Engineer: A proline sits in a loop of this target, with a leucine on one side and a glycine on the other, and nearby helices bring more nonpolar side chains to the site. The target is a DUF3846 domain-containing protein from Luteococcus sp., and the binder is a 92-residue minibinder.

Target sequence: MSTTTQTQTMTVLVLDVDGTLTEQAVEVVGGDTQSLAIPRAAMGPDTMSAQYVGELLDMVVWCDEDGKVKELPSNPVATLAIATAIGLPGDFLVGRIVFVAHDDQERQVSVTQQQHALLAAHVEGAQAIHRMLGCPSVIIC

Starting binder: DERDRYREFLLNQVRFFELLLKLIERLLEEAPPSERAGLRFFYLQVKAYKERLESDDDDDRLFPANRLSLSDADRRFFDQFAEVIDALDRRA

Co-folded model of the target and the binder:
Amino acid sequence: MSTTTQTQTMTVLVLDVDGTLTEQAVEVVGGDTQSLAIPRAAMGPDTMSAQYVGELLDMVVWCDEDGKVKELPSNPVATLAIATAIGLPGDFLVGRIVFVAHDDQERQVSVTQQQHALLAAHVEGAQAIHRMLGCPSVIIC
Amino acid sequence: DERDRYREFLLNQVRFFELLLKLIERLLEEAPPSERAGLRFFYLQVKAYKERLESDDDDDRLFPANRLSLSDADRRFFDQFAEVIDALDRRA
């Protein structure tokens, strides 16, 4: 008879370089809801450090701290979507961008269906801008 | 002077978001109905952020001190983005 080991997970949102927004379940190691391992896990196994980008719709926004050095592909939809958090002009996001919810005590928590819907609506706006203007590398990247 | 650099950075951010709002307004005039809800929601978020920048409150959370300077690359990006807006205005 095997013992069940409980794995705590948390749902985060990932905006990929092709502009798609998805939910991703990530493991919360040791119950540490303040760990940078949470956003890092959603970025992929080659991510050594997560970098705080800013906040949008009550979610903290994270990117790969080494993404530009690693030459990860640009993320123009994410760059437009979080312009208020990254302080345009001249800056741009690369790679997968991770959104993590937090509670009133700044602990990381799973995103809600409402947060997902609000971010999706916001991202749809950025997608529309990108589609109507194209994506000239010089402007976004 | 740190206060002068912060003020310049803030004014450039307000100008950038003014241009972005004008772009969204122009796109809304031509957008198909399926795209209008997303564009409108994005517009309102940008507008609210710009209004907070314009309030002249001492809210350090909007701009961390390490983002107070505007590099040459930032200026070139501003100029290129403004040129896209001008081109859209000329098509109207």

Analyst: Every structure and outcome here is computed, and nothing is measured. Each design is built on and compared with the reference, the best design so far. The first reference is the starting binder, which has no reliably predicted binding arrangement.

Engineer: What happens to affinity with L39E, in the binder's second helix?

Analyst: Predicted affinity falls. The substitution trades a hydrocarbon side chain for a negative charge, but neither version docks convincingly, so contacts cannot explain the drop.

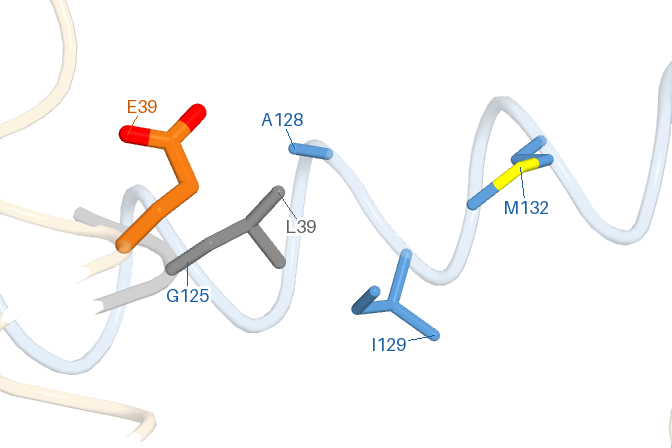
L39E near target Gly125, Ala128, Ile129 and Met132, with the old side chain gray, the new one orange and target residues blue. In every panel, a dashed line is a polar contact in that particular model; the text follows the consensus of the predictions, so the two can differ.

Engineer: How would you classify the effect of F42H in the second helix with L70A in the third?

Analyst: Predicted binding is decreased. Both substitutions remove nonpolar surface, but the placement stays uncertain and their effects cannot be separated. The starting binder remains the reference.

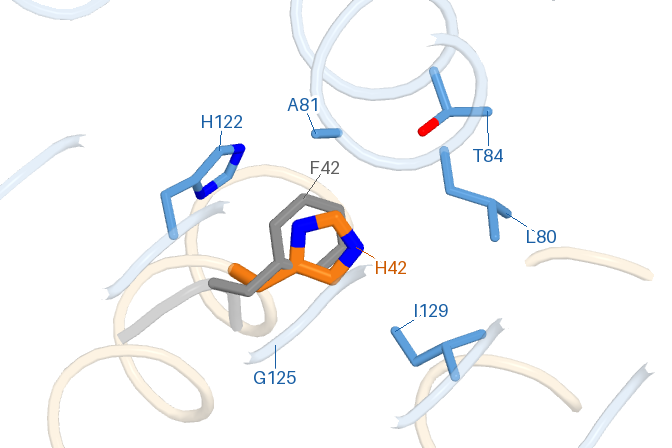
F42H near target Leu80, Thr84, His122 and Ile129.

Engineer: Might F17Q, in the first helix, bind more poorly?

Analyst: No, it is predicted to bind far better. The binder now takes a defined position, with Gln17 hydrogen-bonding to the backbone of target Ala83. An amide can pair with backbone in a way that a phenyl ring cannot, which may help fix the orientation. This becomes the reference.

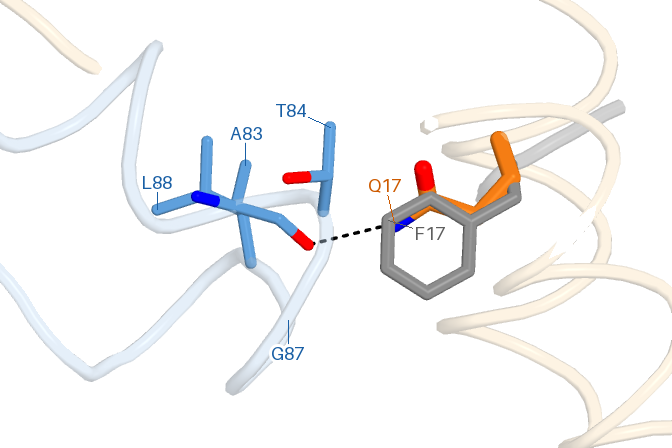
F17Q beside target Ala83, Thr84, Gly87 and Leu88.

Engineer: Say we put D74A and F78L into the third helix. Gain, loss or no real change?

Analyst: A large predicted gain. Binder Asp74 only grazes target Phe92, whereas Ala74 rests against target Pro89, and Leu78 keeps the Pro89 contact that Phe78 makes. The binder shifts, so its Phe9 reaches target Leu88, its Phe16 meets Ala83 and its Gln13 hydrogen-bonds to the Gly87 backbone, while its Tyr49 lets go of Ile86 and Gly87. Compact nonpolar groups plausibly suit the proline ring, though neither substitution can take the credit alone. Both carry forward.

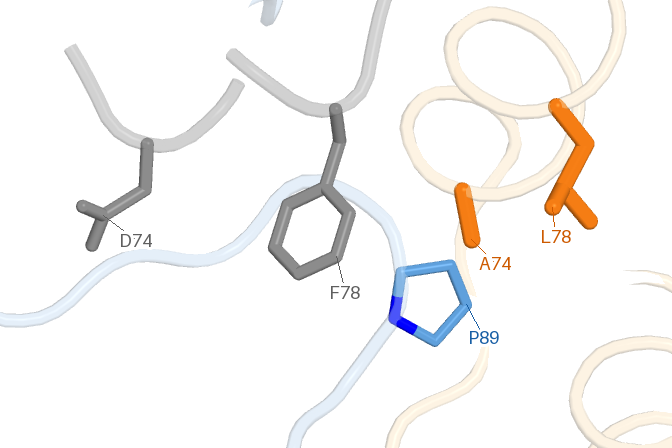
D74A and F78L at target Pro89, with the old binder laid onto the new pose.

Engineer: What do F42Y and Y49L, both in the second helix, do to affinity?

Analyst: It rises in the prediction. Binder Tyr42 keeps the phenylalanine's contacts with target Leu80, Thr84, His122, Gly125, Ala126 and Ile129, and adds a hydrogen bond to the Leu80 backbone, presumably through its hydroxyl. Binder Leu49 gives up the tyrosine's hydrogen bond to the Ala85 backbone, but stays against Thr84 and Ala85 and reaches Ile86. The binder's Leu20 and Leu53 also gain contacts, while its Phe9 and Leu39 lose some. Either substitution could be responsible, and both enter the reference.

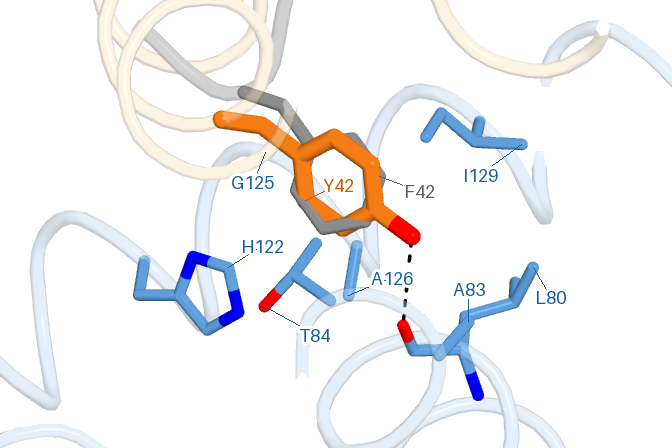
F42Y among target Leu80, Thr84, His122, Gly125, Ala126 and Ile129.

Engineer: Classify A31L, in the loop after the first helix, combined with L39E.

Analyst: Predicted binding is sharply decreased, and the binder no longer has a clear placement. In the reference, binder Ala31 touches target Met132 and binder Leu39 touches Ala128. Extra bulk at one spot or charge at the other could spoil that fit. L39E also fares badly alone in the starting binder, but its share here is unknown.

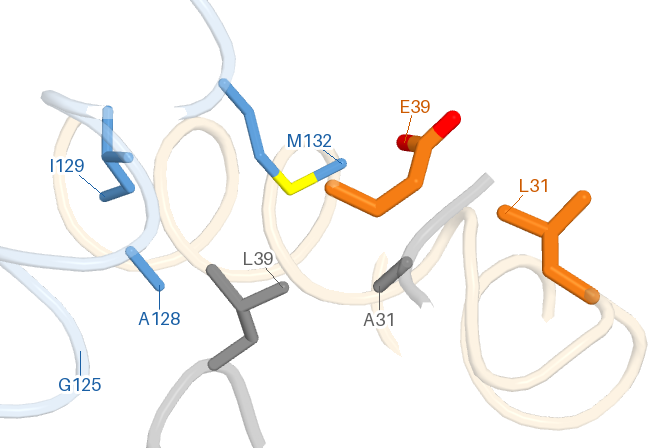
A31L and L39E near target Ala128, Ile129 and Met132, with the variant laid onto the earlier design's pose.

Engineer: Would you expect poorer binding from F41V, in the second helix?

Analyst: Yes, much poorer binding is expected. Binder Phe41 spans target Leu118, Ala121 and His122, and the shorter valine misses Leu118. The binder's contacts from Leu49 and Leu53 to target Ile86 also vanish, despite new ones elsewhere. The ring's reach probably helps seat the whole helix.

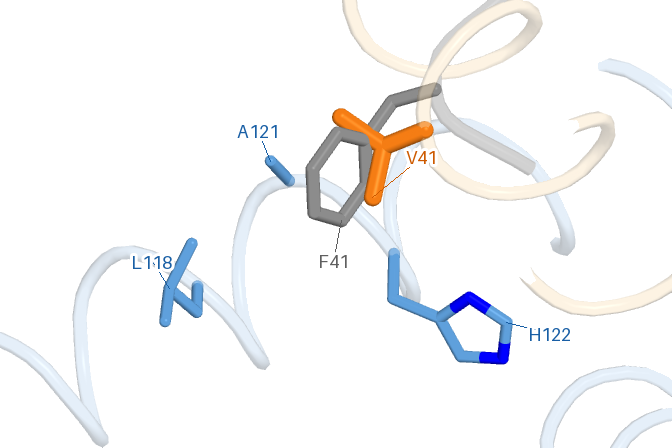
F41V beside target Leu118, Ala121 and His122.

Engineer: Suppose we make L49A, farther along that helix. Gain or loss?

Analyst: A predicted loss. Binder Leu49 covers target Thr84, Ala85 and Ile86, while alanine reaches only Ala85. Binder Gln17 also moves its backbone hydrogen bond from target Ala83 to Thr84. A methyl group seems too small to fill this space.

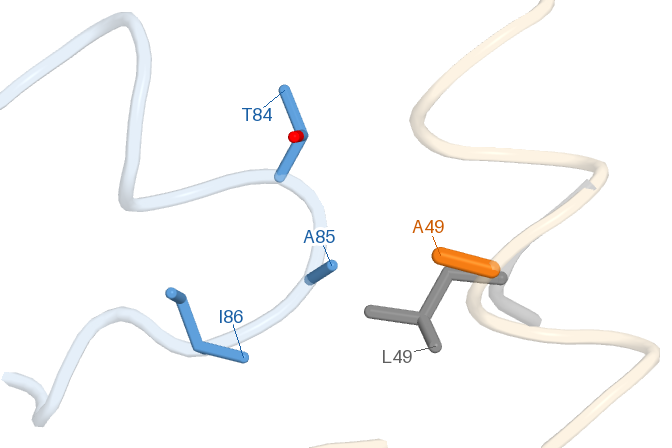
L49A beside target Thr84, Ala85 and Ile86.

Engineer: How does affinity respond to Q45F with V46A, both in the second helix?

Analyst: Modelled affinity falls steeply. Binder Phe45 keeps the glutamine's contacts with target Thr84 and His122 and adds Leu57, while position 46 only brushes Thr84 as either valine or alanine. But the binder shifts, breaking its Gln13 hydrogen bond to target Gly87 and its Phe16 contact with Pro89. The added packing apparently does not repay those losses.

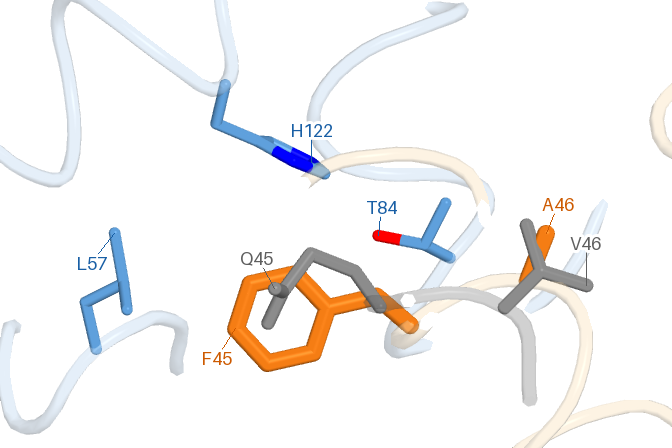
Q45F and V46A near target Leu57, Thr84 and His122.

Engineer: Where would you class V46A paired with L53F, also in that helix?

Analyst: Under decreased binding, by prediction. Position 46 again hardly meets the target. Binder Leu53 lies against target Ile86, but Phe53 finds no lasting partner. The binder moves, and its Gln13 switches from the backbone of target Gly87 to that of Leu88. The lost Ile86 contact may contribute, though the pair leaves that open.

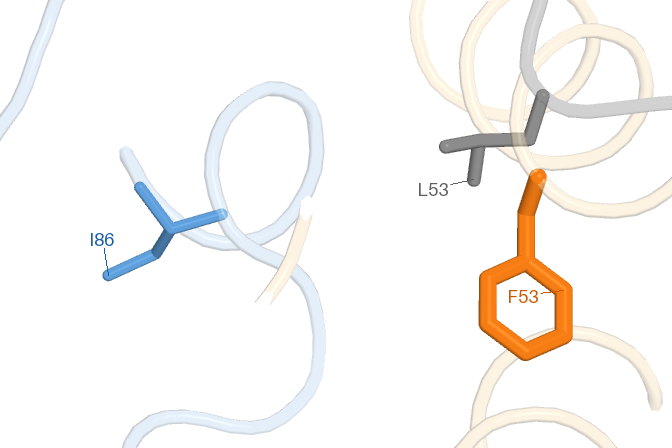
L53F near target Ile86.

Engineer: Might Q45F alone weaken binding?

Analyst: Yes, predicted binding is far weaker. Binder Gln45 fits against target Thr84 and His122, while the phenylalanine design has no dependable docking arrangement. So this substitution is harmful without V46A. A rigid ring may not fit well where a flexible, polar side chain does.

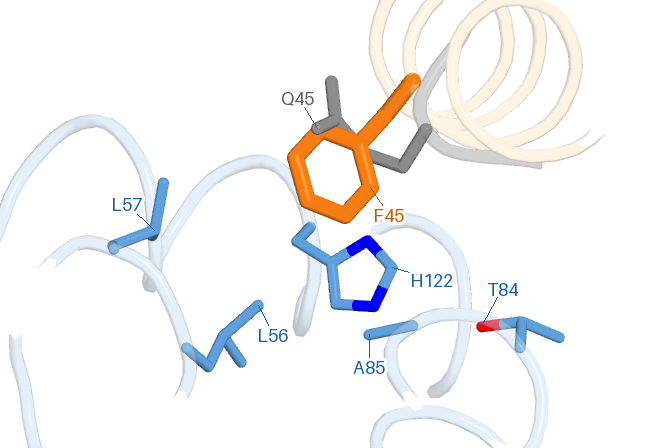
Q45F near target Leu57, Thr84, Ala85 and His122.

Engineer: And if we make L53F alone, is it a gain or a loss?

Analyst: A large loss is predicted. Binder position 53 again parts from target Ile86, and the binder also loses its Gln17 hydrogen bond and Leu20 packing at Ala83. Leucine's branched shape probably suits Ile86 better than a flat ring does. The contacts do not explain why the drop is milder alongside V46A.

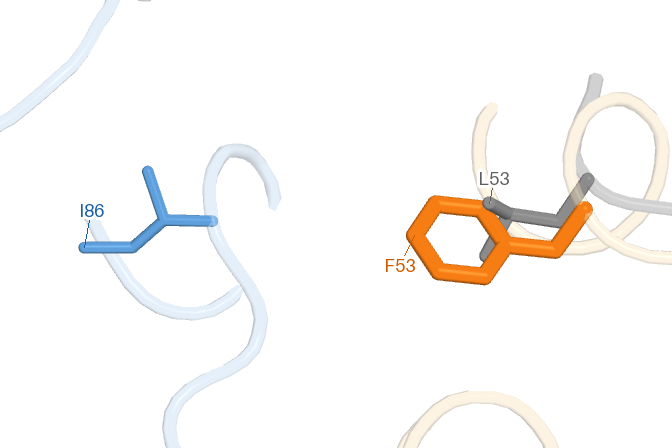
L53F on its own, near target Ile86.

Engineer: What becomes of affinity with L78D, in the third helix?

Analyst: Computed affinity drops a long way. Binder Leu78 sits against target Pro89, whereas aspartate holds no stable contact. The binder shifts, and its Phe16 leaves Pro89 and Ala83. Leucine and phenylalanine both pack here, which suggests that the proline needs a nonpolar partner rather than a charge that prefers water.

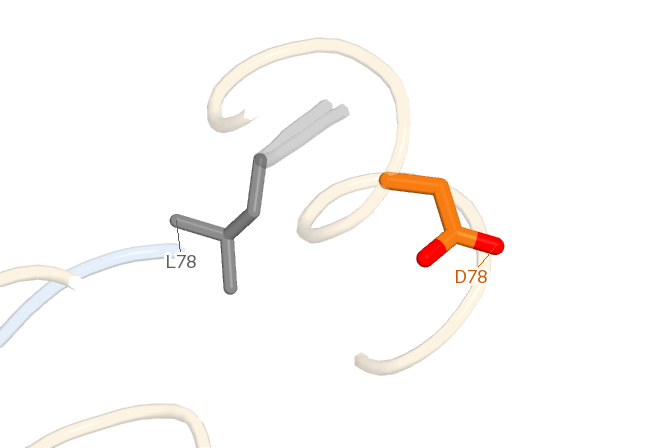
L78D, with the old binder laid onto the new pose and no target residue close enough to draw.

Engineer: Classify Q45F together with D58E, in the loop after the second helix.

Analyst: Greatly decreased, the prediction says. Binder Asp58 has no consistent target contact to begin with, and glutamate keeps its charge. The design has no trustworthy placement, just as with Q45F alone, so replacing Gln45 is the likely cause.

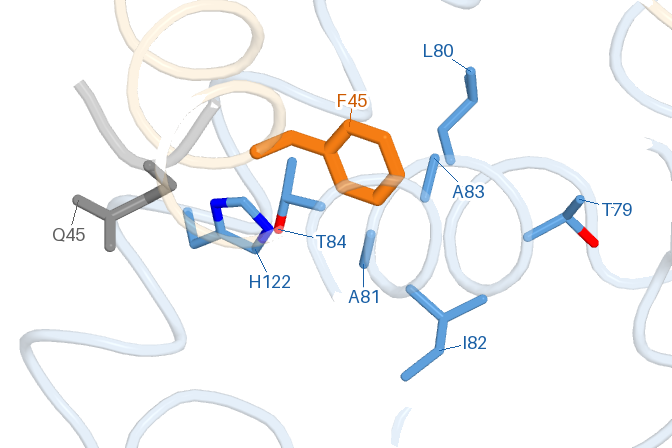
Q45F near target Leu80, Thr84 and His122, with the variant laid onto the earlier design's pose.

Engineer: Could F9W, in the first helix, bind less well?

Analyst: Yes, poorer binding is expected. Either ring at binder position 9 lies against target Ile86, so the contacts do not account for the difference.

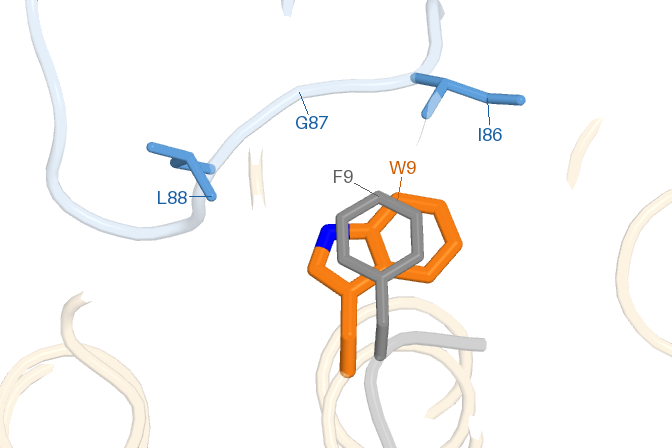
F9W beside target Ile86, Gly87 and Leu88.

Engineer: Say we introduce L39H in the second helix. Gain, loss or neither?

Analyst: A large modelled loss. Binder Leu39 packs against target Ala128, while histidine merely skims Glu124, Gly125 and Ala128. The binder shifts and loses contacts with target Ala83, Gly87 and Pro89. A polar ring seems a poor match for this small nonpolar patch.

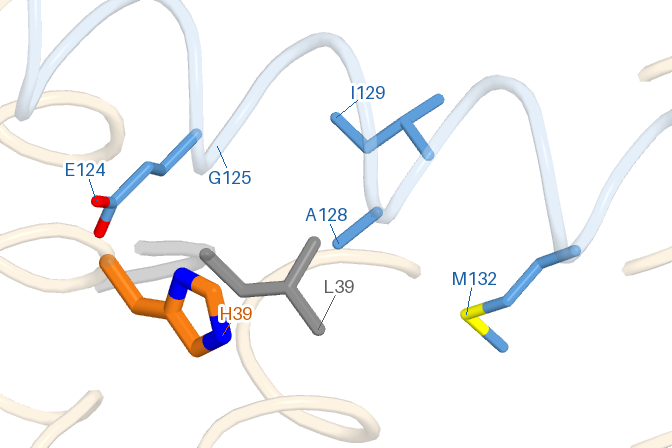
L39H near target Glu124, Gly125, Ala128 and Ile129.

Engineer: What happens to affinity with L39V?

Analyst: Predicted affinity falls. Binder Val39 touches target Met132 instead of Ala128, and the binder's Phe16 and Leu20 come away from Ala83. With glutamate, histidine and valine all faring worse than leucine, shape appears to matter here along with nonpolar character.

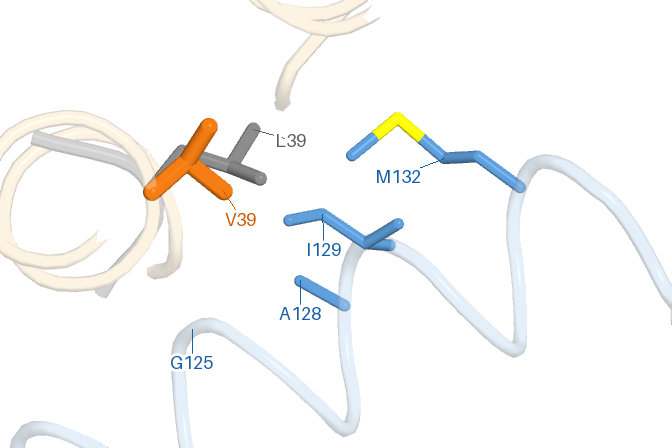
L39V near target Gly125, Ala128, Ile129 and Met132.

Engineer: Which design is best overall?

Analyst: The one carrying F17Q, F42Y, Y49L, D74A and F78L. It has a confidently modelled interface and is predicted to bind far better than the starting binder.

Final binder: DERDRYREFLLNQVRFQELLLKLIERLLEEAPPSERAGLRFYYLQVKALKERLESDDDDDRLFPANRLSLSDAARRFLDQFAEVIDALDRRA

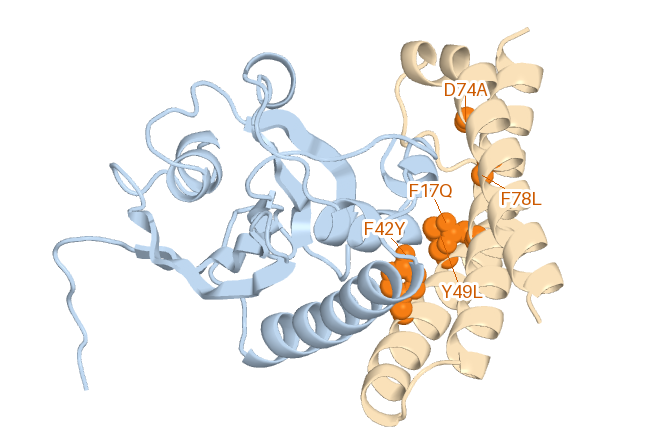
The final complex, with the target pale blue, the binder pale orange and side chains that differ from the start as orange spheres.

Engineer: So what does this target want from a binder?

Analyst: The predictions favor broad nonpolar packing with well-placed hydrogen bonds to the target's backbone. Binder Gln17, Gln13 and Tyr42 supply those bonds to target Ala83, Gly87 and Leu80, respectively. Tyr42 also nestles between target helices, and binder Phe41 provides the aromatic reach to Leu118.

Target Ile86 is covered by binder Phe9, Leu49, Leu53, Leu62 and Phe63, and target Pro89 by binder Phe16, Ala74, Phe77 and Leu78. Binder Leu39 suits target Ala128, near a salt bridge between binder Glu35 and target Arg131 that no design tests directly.

The predictions disfavor negative charge at binder positions 39 and 78, histidine or valine at 39, smaller side chains at 41 and 49, phenylalanine at 17, 45 and 53, and tryptophan at 9. They reward side chains that fit each spot, and more bulk alone does not do that.